Interviewer: The target is the bacterial copper resistance protein CopC, and the binder is a small helical protein.
Target sequence: MKFRIVTGIILLIACAPVKTWAHAFPDHSEPTVGSTLRESPKIVKIWFDSYLESLFSSIEVFDQNQTRIDKKDGQVNEADPTLLSVNLPRLSPGLYTVRWVVVSRDGHKTEGDFKFRIEKP
Starting binder sequence: GSSREKLIKILEENIEYLEEQAEENPEEREKYEEYIEELREFIEFLENDGGPDEELYDELMAAYFELKHSDDPIDRRVGELYKDLIIELRRNQ

Predicted structure:
């Protein structure tokens, strides 16, 4: 049996949120997590919720055969140290996995992955 | 300690936190109790030979992104709590 997490929505006025500091984690990405695209994206961008250490942060993209296909130029953006990105060649339709490992400037390592798909023409 | 046991411990700690929030915010109690019940169901899933797999990881990641971007601040707070679960699922993989 598969469990699915579901949200209920009640509009509420917020107090200050409790933050889990110390671990950088993705806020949003391009491509969006789990998205299906009509065209091959030229770049993967992930914006994290805290500043990253460039030296220890990495991003890689794999095809469905687990072959690395990105341009191996992953970097933390100098002007926005929450942004980790890597360039892509032209990709064939299929399922792709973005894997990331980051270290926040607080020194905490986190890692994760997400998928996107490119449609057949 | 298995990874199943660590996940259950994280869920139990989140339930305890939400129970404290329900007591401190009685006007929001029903919303917190709905989340508490969802987390208890997750524990039951894990205890009944439900195990973390890639499909569960992907579903939790998607749920985190929905909660994080919700207009409801309680949803956003629960999303932050789910972040700890997701991090544990990928610790030293």
């Amino acid at each position: 049996m598969k469990f699915r997490i579901v949200t209920g929505i009640i509009l509420l006025i917020a107090c200050a949120p409790v933050k889990t500091w110390a671990h950088a984690f993705p806020d949003h990405s391009e491509p969006t997590v789990g998205s299906t695209l009509r065209e091959s994206p030229k770049i993967v961008k992930i914006w994290f919720d805290s500043y990253l250490e460039s030296l220890f942060s990495s991003i890689e993209v794999f095809d469905q055969n687990q072959t690395r296909i990105d341009k191996k130029d992953g970097q933390v953006n100098e002007a926005d140290p929450t942004l980790l990105s890597v360039n892509l060649p032209r990709l064939s339709p299929g399922l792709y996995t973005v894997r990331w490992v980051v270290v926040s400037r607080d020194g905490h390592k986190t890692e994760g992955d997400f998928k996107f798909r490119i449609e057949k023409p | 300690g298995s990874s199943r046991e660590k996940l259950i411990k994280i869920l139990e700690e989140n339930i305890e936190y939400l129970e404290e929030q329900a007591e401190e915010n009685p006007e929001e109690r029903e919303k917190y109790e709905e989340y508490i019940e969802e987390l208890r169901e997750f524990i039951e899933f894990l205890e009944n030979d439900g195990g973390p797999d890639e499909e569960l990881y992907d579903e939790l990641m998607a749920a985190y992104f929905e909660l994080k971007h919700s207009d409801d601040p309680i949803d956003r707070r629960v999303g932050e709590l789910y972040k700890d679960l997701i991090i544990e699922l990928r610790r030293n993989q």
Every structure and every binding effect we discuss is computed by a model, not measured in an experiment. In the first round the mutation is F42→L, on helix 2 of the binder. Would it be a gain or a loss for binding to the target?

Designer: Neither one, by prediction. In the starting design, F42 rests against the target's I5. L42 touches the target's M1 and F3 instead, and the pose shifts a little. One nonpolar side chain replaces another and still finds nonpolar neighbors, which may be why the predicted binding holds level. The starting design stays the working design.

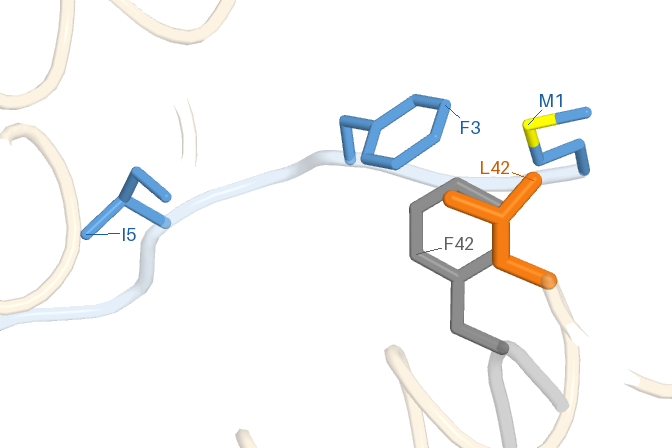
Binder mutation F42→L near the target's M1, F3 and I5, with the old side chain in gray, the new one in orange and the target's residues in blue. Throughout, dashed lines are the polar contacts of just the one model drawn; a bond that most other predictions lack is treated as absent in the text.

Interviewer: Next is P73→R, at the start of helix 4, where the proline has no lasting contact with the target. Is it correct to say that this variant outperforms the working design?

Designer: Incorrect; its predicted binding is on par. That is instructive, because the contacts look richer. R73 hydrogen-bonds to the backbone of the target's L11, and in the shifted pose the binder's F65 also touches the target's D27. A new hydrogen bond at the edge doesn't necessarily add affinity; its benefit may be offset by what the arginine gives up in water. The working design is unchanged.

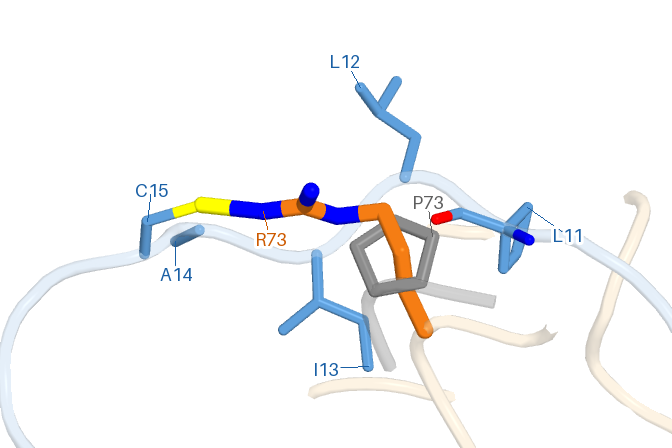
Binder mutation P73→R beside the target's L11, L12, I13, A14 and C15.

Interviewer: Then D75→N, also on helix 4. It removes a negative charge from a residue that doesn't steadily touch the target. Would the variant bind better or worse?

Designer: Worse than the working design, according to the prediction. The model doesn't settle on a reliable placement for this variant, so there are no new contacts to read. Since D75 wasn't holding the target, the contacts don't explain the loss. The mutation is dropped.

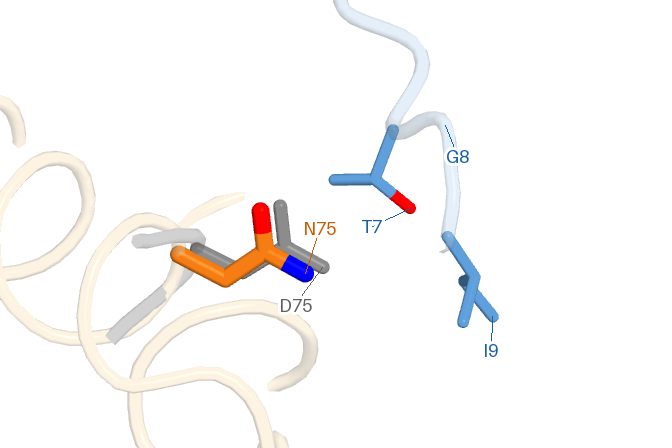
Binder mutation D75→N, with the variant laid onto the earlier design's pose, near the target's T7, G8 and I9.

Interviewer: D72→R comes next, in the loop before helix 4. It swaps a negative charge for a positive one, again away from any steady contact. What happens to binding?

Designer: It probably deteriorates, the model suggests. Again the predicted placement is too uncertain to interpret, and the old residue had no contact whose loss could account for the result. The cause stays open, and D72 is kept.

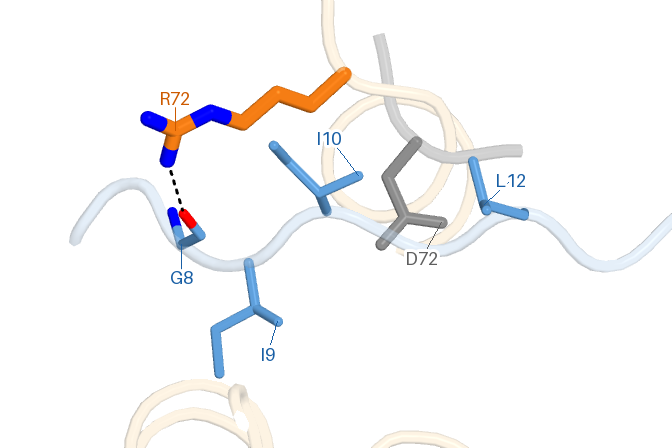
Binder mutation D72→R near the target's G8, I9, I10 and L12.

Interviewer: Now a residue inside the interface. F65, on helix 3, sits against the target's P26 and V33. Suppose F65→I were introduced. What would happen to binding?

Designer: It would likely improve, and the mutation is carried forward. I65 touches the same two target residues, P26 and V33, so the list of direct contacts doesn't change. The pose shifts, and the binder's H69 now also lies against the target's D27. Both side chains are nonpolar, so the predicted gain may come from isoleucine's more compact shape suiting this patch.

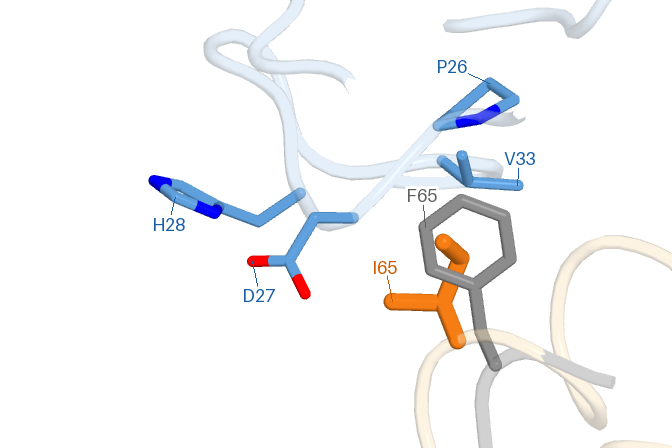
Binder mutation F65→I near the target's P26, D27, H28 and V33.

Interviewer: With I65 in the working design, the next mutation is A62→Q. A62 is on the same helix and makes only marginal contact with the target's V33. How do you rate it?

Designer: Harmful, most likely, and by a large margin in the prediction. The model gives no trustworthy placement for Q62, so we can't say what it touches. One possible reason is that a longer, polar side chain is hard to accommodate where a small alanine sat close to a nonpolar valine. The working design keeps A62.

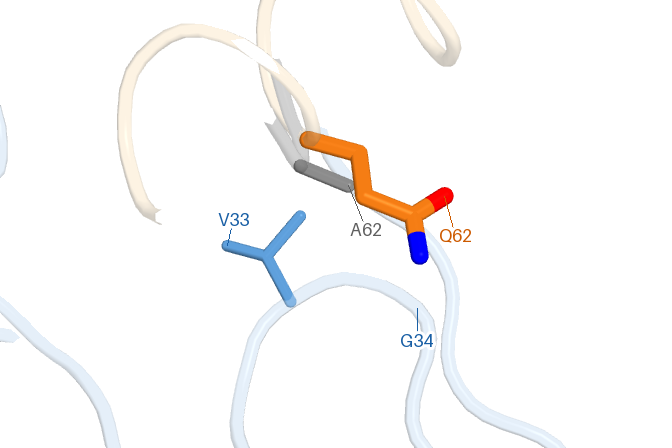
Binder mutation A62→Q near the target's V33 and G34.

Interviewer: H69→N is next. H69 hydrogen-bonds through its side chain to the backbone of the target's D27 and also lies against that residue. Asparagine is polar too, but smaller. Gain or loss?

Designer: A loss, and a large one by prediction. The model can't place the variant dependably, so the fate of the D27 contacts is unknown. Asparagine can form hydrogen bonds, so polarity alone doesn't seem to be enough here. Its shorter side chain may not be able to do both of histidine's jobs at once. H69 stays.

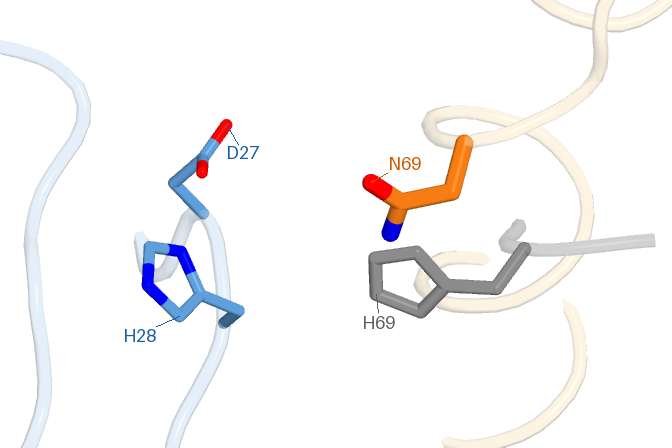
Binder mutation H69→N near the target's D27 and H28.

Interviewer: Back to position 65, with I65→L. Leucine has the same atoms in a different arrangement. Is it correct to say that this variant outperforms the working design?

Designer: Incorrect; it underperforms in the prediction. L65 keeps the contacts with the target's P26 and V33 and adds one with D27, yet the predicted binding is weaker. Isoleucine and leucine are equally large and similarly greasy, so the shape of the side chain is the likelier issue. Counting neighbors would have pointed the wrong way. I65 remains.

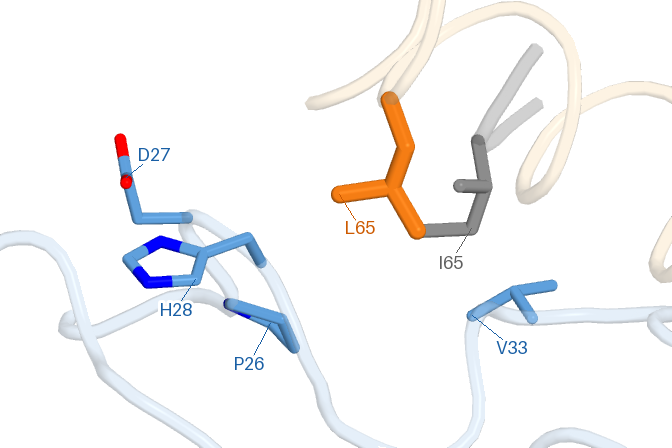
Binder mutation I65→L near the target's P26, D27, H28 and V33.

Interviewer: On helix 4, I87 lies against the target's F25. The mutation is I87→R, which puts a long, charged side chain there. Better or worse?

Designer: Neither; the predicted binding is about the same. R87 touches the target's H23, F25 and T110 and hydrogen-bonds to H23, while the pose shifts. The arginine's long side chain can still lie along F25 as its polar end reaches H23. Those new contacts may roughly pay for burying some of its charge. The working design doesn't change.

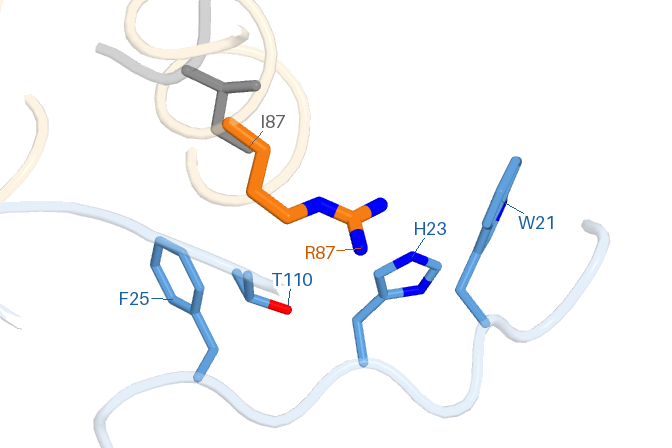
Binder mutation I87→R near the target's W21, H23, F25 and T110.

Interviewer: Q93→N shortens the last residue of the binder, which has no steady contact with the target. What happens to binding?

Designer: It probably stays level, on the model's reading. N93 has no steady contact either, and although the pose shifts, both residues are polar and sit at the loose end of the chain. Little seems to depend on this position. Q93 is kept.

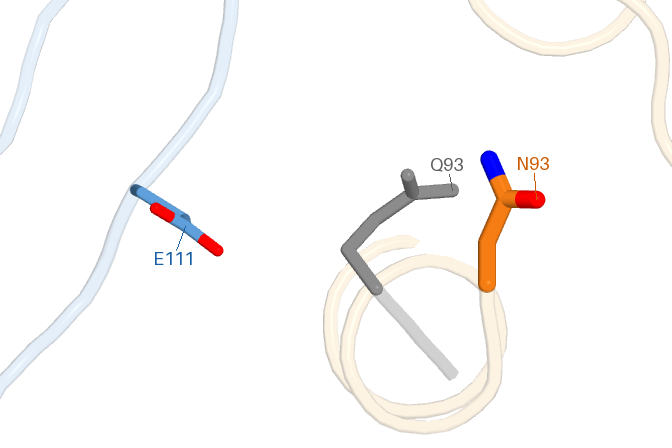
Binder mutation Q93→N near the target's E111.

Interviewer: Next to the helix 4 contacts we've discussed is I86, which also rests on the target's F25. Suppose I86→M were introduced. What would happen?

Designer: Binding would likely improve, so M86 joins I65 in the working design. M86 still sits against F25. In the shifted pose the binder's K83 gains contact with the target's H23, while Y64 loses its hydrogen bond to the backbone of P26. The change is therefore a trade, not a pure addition. Methionine's longer, more flexible side chain may mold itself better to an aromatic ring.

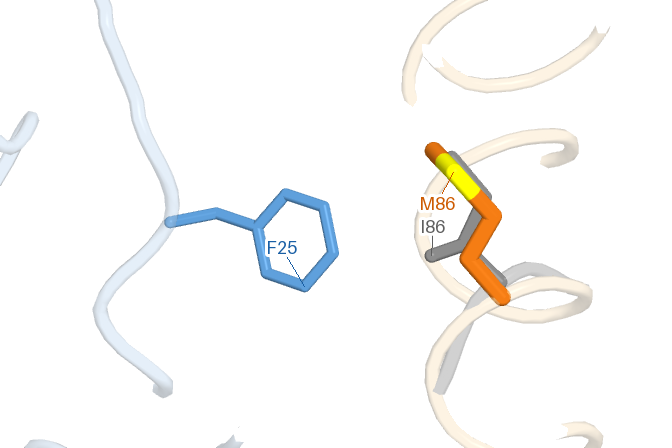
Binder mutation I86→M near the target's F25, with the old binder laid onto the new pose.

Interviewer: K83 itself is next. Its side chain hydrogen-bonds to the backbone of the target's H23, forms a salt bridge with D49, and lies against H23 and F25. How do you rate K83→F?

Designer: Harmful, most likely, with a large predicted loss. The variant has no dependable placement. Phenylalanine could in principle suit the aromatic F25, but it has no charge to pair with D49 and can't supply the side-chain hydrogen bond to H23. Losing those polar links is a plausible reason for the drop. K83 stays.

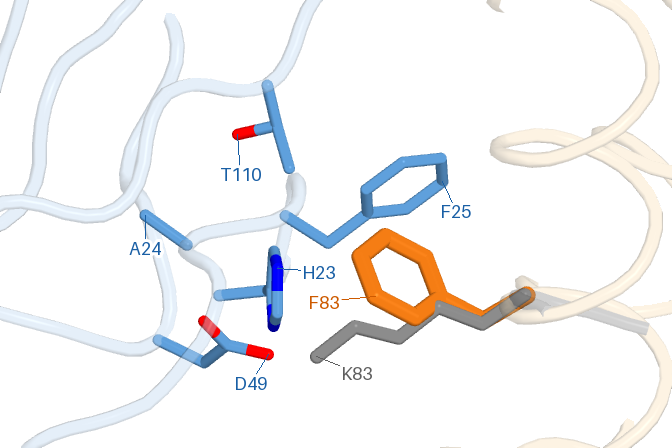
Binder mutation K83→F, with the variant laid onto the earlier design's pose, near the target's H23, A24, F25, D49 and T110.

Interviewer: A62→Q returns, this time with M86 in place. Gain or loss?

Designer: Neither one, as predicted. Here the model does place Q62, against the target's V33 and G34, but the extra contact brings no expected advantage. A polar side chain beside a nonpolar valine may gain little. The earlier attempt looked much worse, and the working design has since changed only at position 86, so the verdict on Q62 depends on its surroundings or is simply uncertain. A62 is retained.

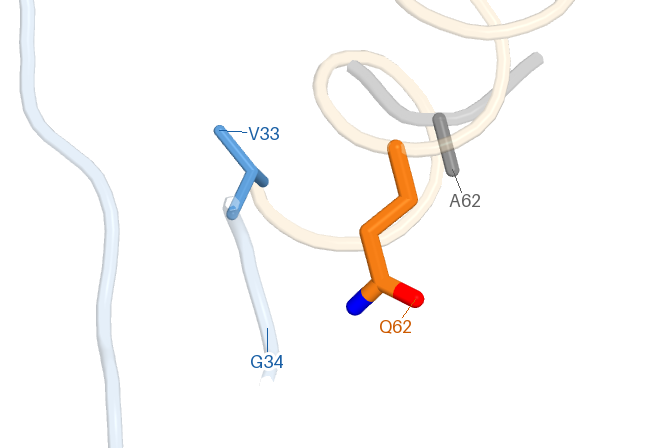
Binder mutation A62→Q near the target's V33 and G34, in the design carrying M86.

Interviewer: L56→Y is on helix 3, but L56 has no steady contact with the target. Is it correct to say that this variant outperforms the working design?

Designer: Correct; it outperforms it in the prediction, and Y56 is carried forward. Y56 doesn't steadily touch the target either, so any benefit must be indirect. As the pose shifts, the binder's E54 moves from an unfavorable closeness to the target's D113, like charge near like, to contact with the positive K115. Y64 regains its hydrogen bond to the backbone of P26, and R90 touches E111. These changes fit a better interface, though how Y56 brings them about isn't clear.

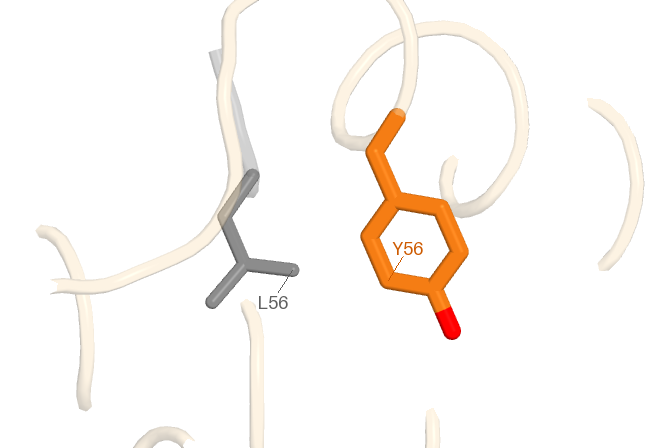
Binder mutation L56→Y, with the old binder laid onto the new pose and no target residue close enough to be drawn.

Interviewer: E13→I is on helix 1, away from steady contact with the target. It replaces a charged side chain with a greasy one. Better or worse?

Designer: Worse than the working design, by prediction. I13 makes no steady contact, and the pose shifts. The contacts don't explain the loss, so E13 is kept without a firm reason.

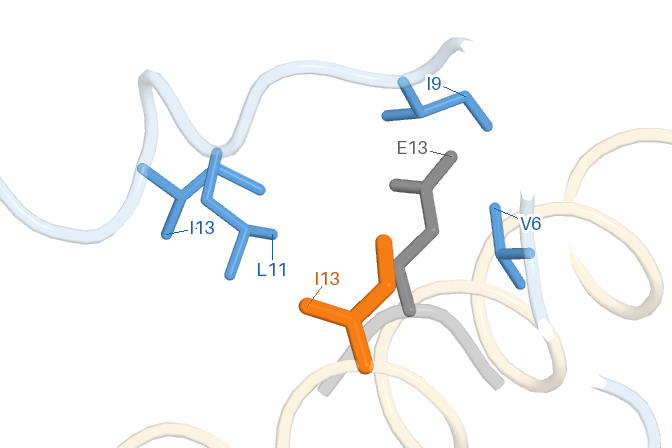
Binder mutation E13→I near the target's V6, I9, L11 and I13.

Interviewer: One more look at position 83, with K83→R, which keeps the positive charge. What happens to binding?

Designer: It probably stays level. R83 preserves everything K83 did: the hydrogen bond to the backbone of H23, the salt bridge with D49 and the contact with F25. Elsewhere, E54 loses its contact with K115 and I65 loses P26. Keeping the charge probably explains why arginine is tolerated where phenylalanine wasn't. The working design keeps lysine.

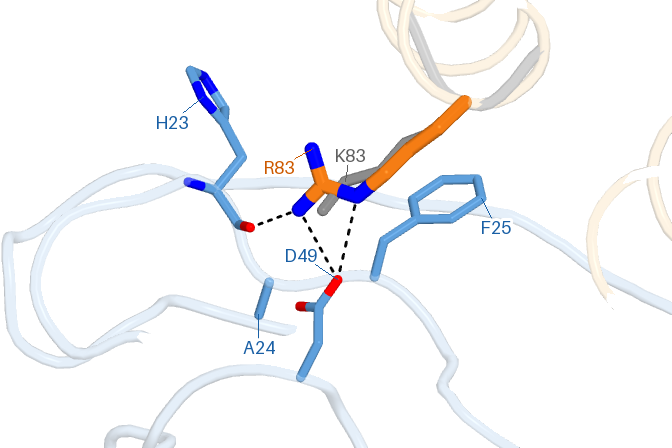
Binder mutation K83→R near the target's H23, A24, F25 and D49, with the old binder laid onto the new pose.

Interviewer: Which design stands at the end, and how does it compare with the start?

Designer: The one carrying F65→I + I86→M + L56→Y. It is predicted to bind far better than the starting design, and the model is confident of its interface.
Final binder sequence: GSSREKLIKILEENIEYLEEQAEENPEEREKYEEYIEELREFIEFLENDGGPDEEYYDELMAAYIELKHSDDPIDRRVGELYKDLMIELRRNQ

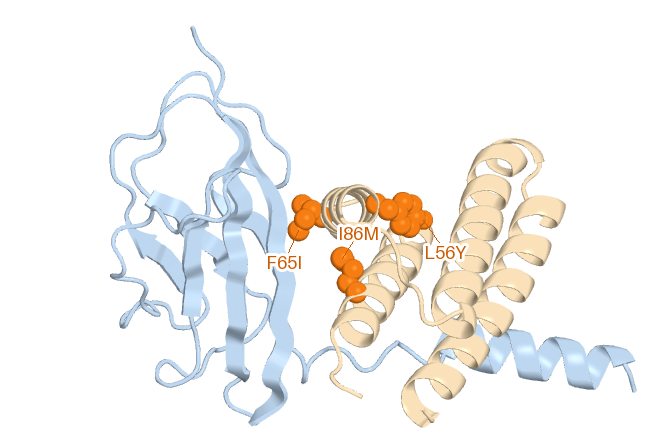
The whole final complex, with the target in pale blue, the binder in pale orange and the side chains that differ from the start as orange spheres.

Interviewer: So what does this target want from a binder?

Designer: The predictions favor a nonpolar center with polar anchors around it. At the center is the target's F25, touched by the binder's M61, Y64, K83, M86 and I87. Methionine is favored over isoleucine at 86, while 87 accepts either isoleucine or arginine. Beside it, the patch formed by P26 and V33 favors isoleucine at 65 over both phenylalanine and leucine.

Among the anchors, position 83 needs a long, positive side chain that can reach H23 and D49; lysine and arginine both serve. Position 69 favors histidine over asparagine against D27. K68 pairs with D27, R90 with D113, and D58 and E54 with K115. Those four pairings were never tested by mutation, so their importance is inferred from charge alone.

The predictions advise against removing the charge at 83 or shortening H69. They also urge caution at D72, D75 and E13, where changes look harmful for reasons the contacts don't show. Glutamine at 62 has no demonstrated benefit and an inconsistent record. Finally, extra contacts aren't proof of better binding: R73 and L65 both gained some without a predicted improvement, while Y56 helped without touching the target.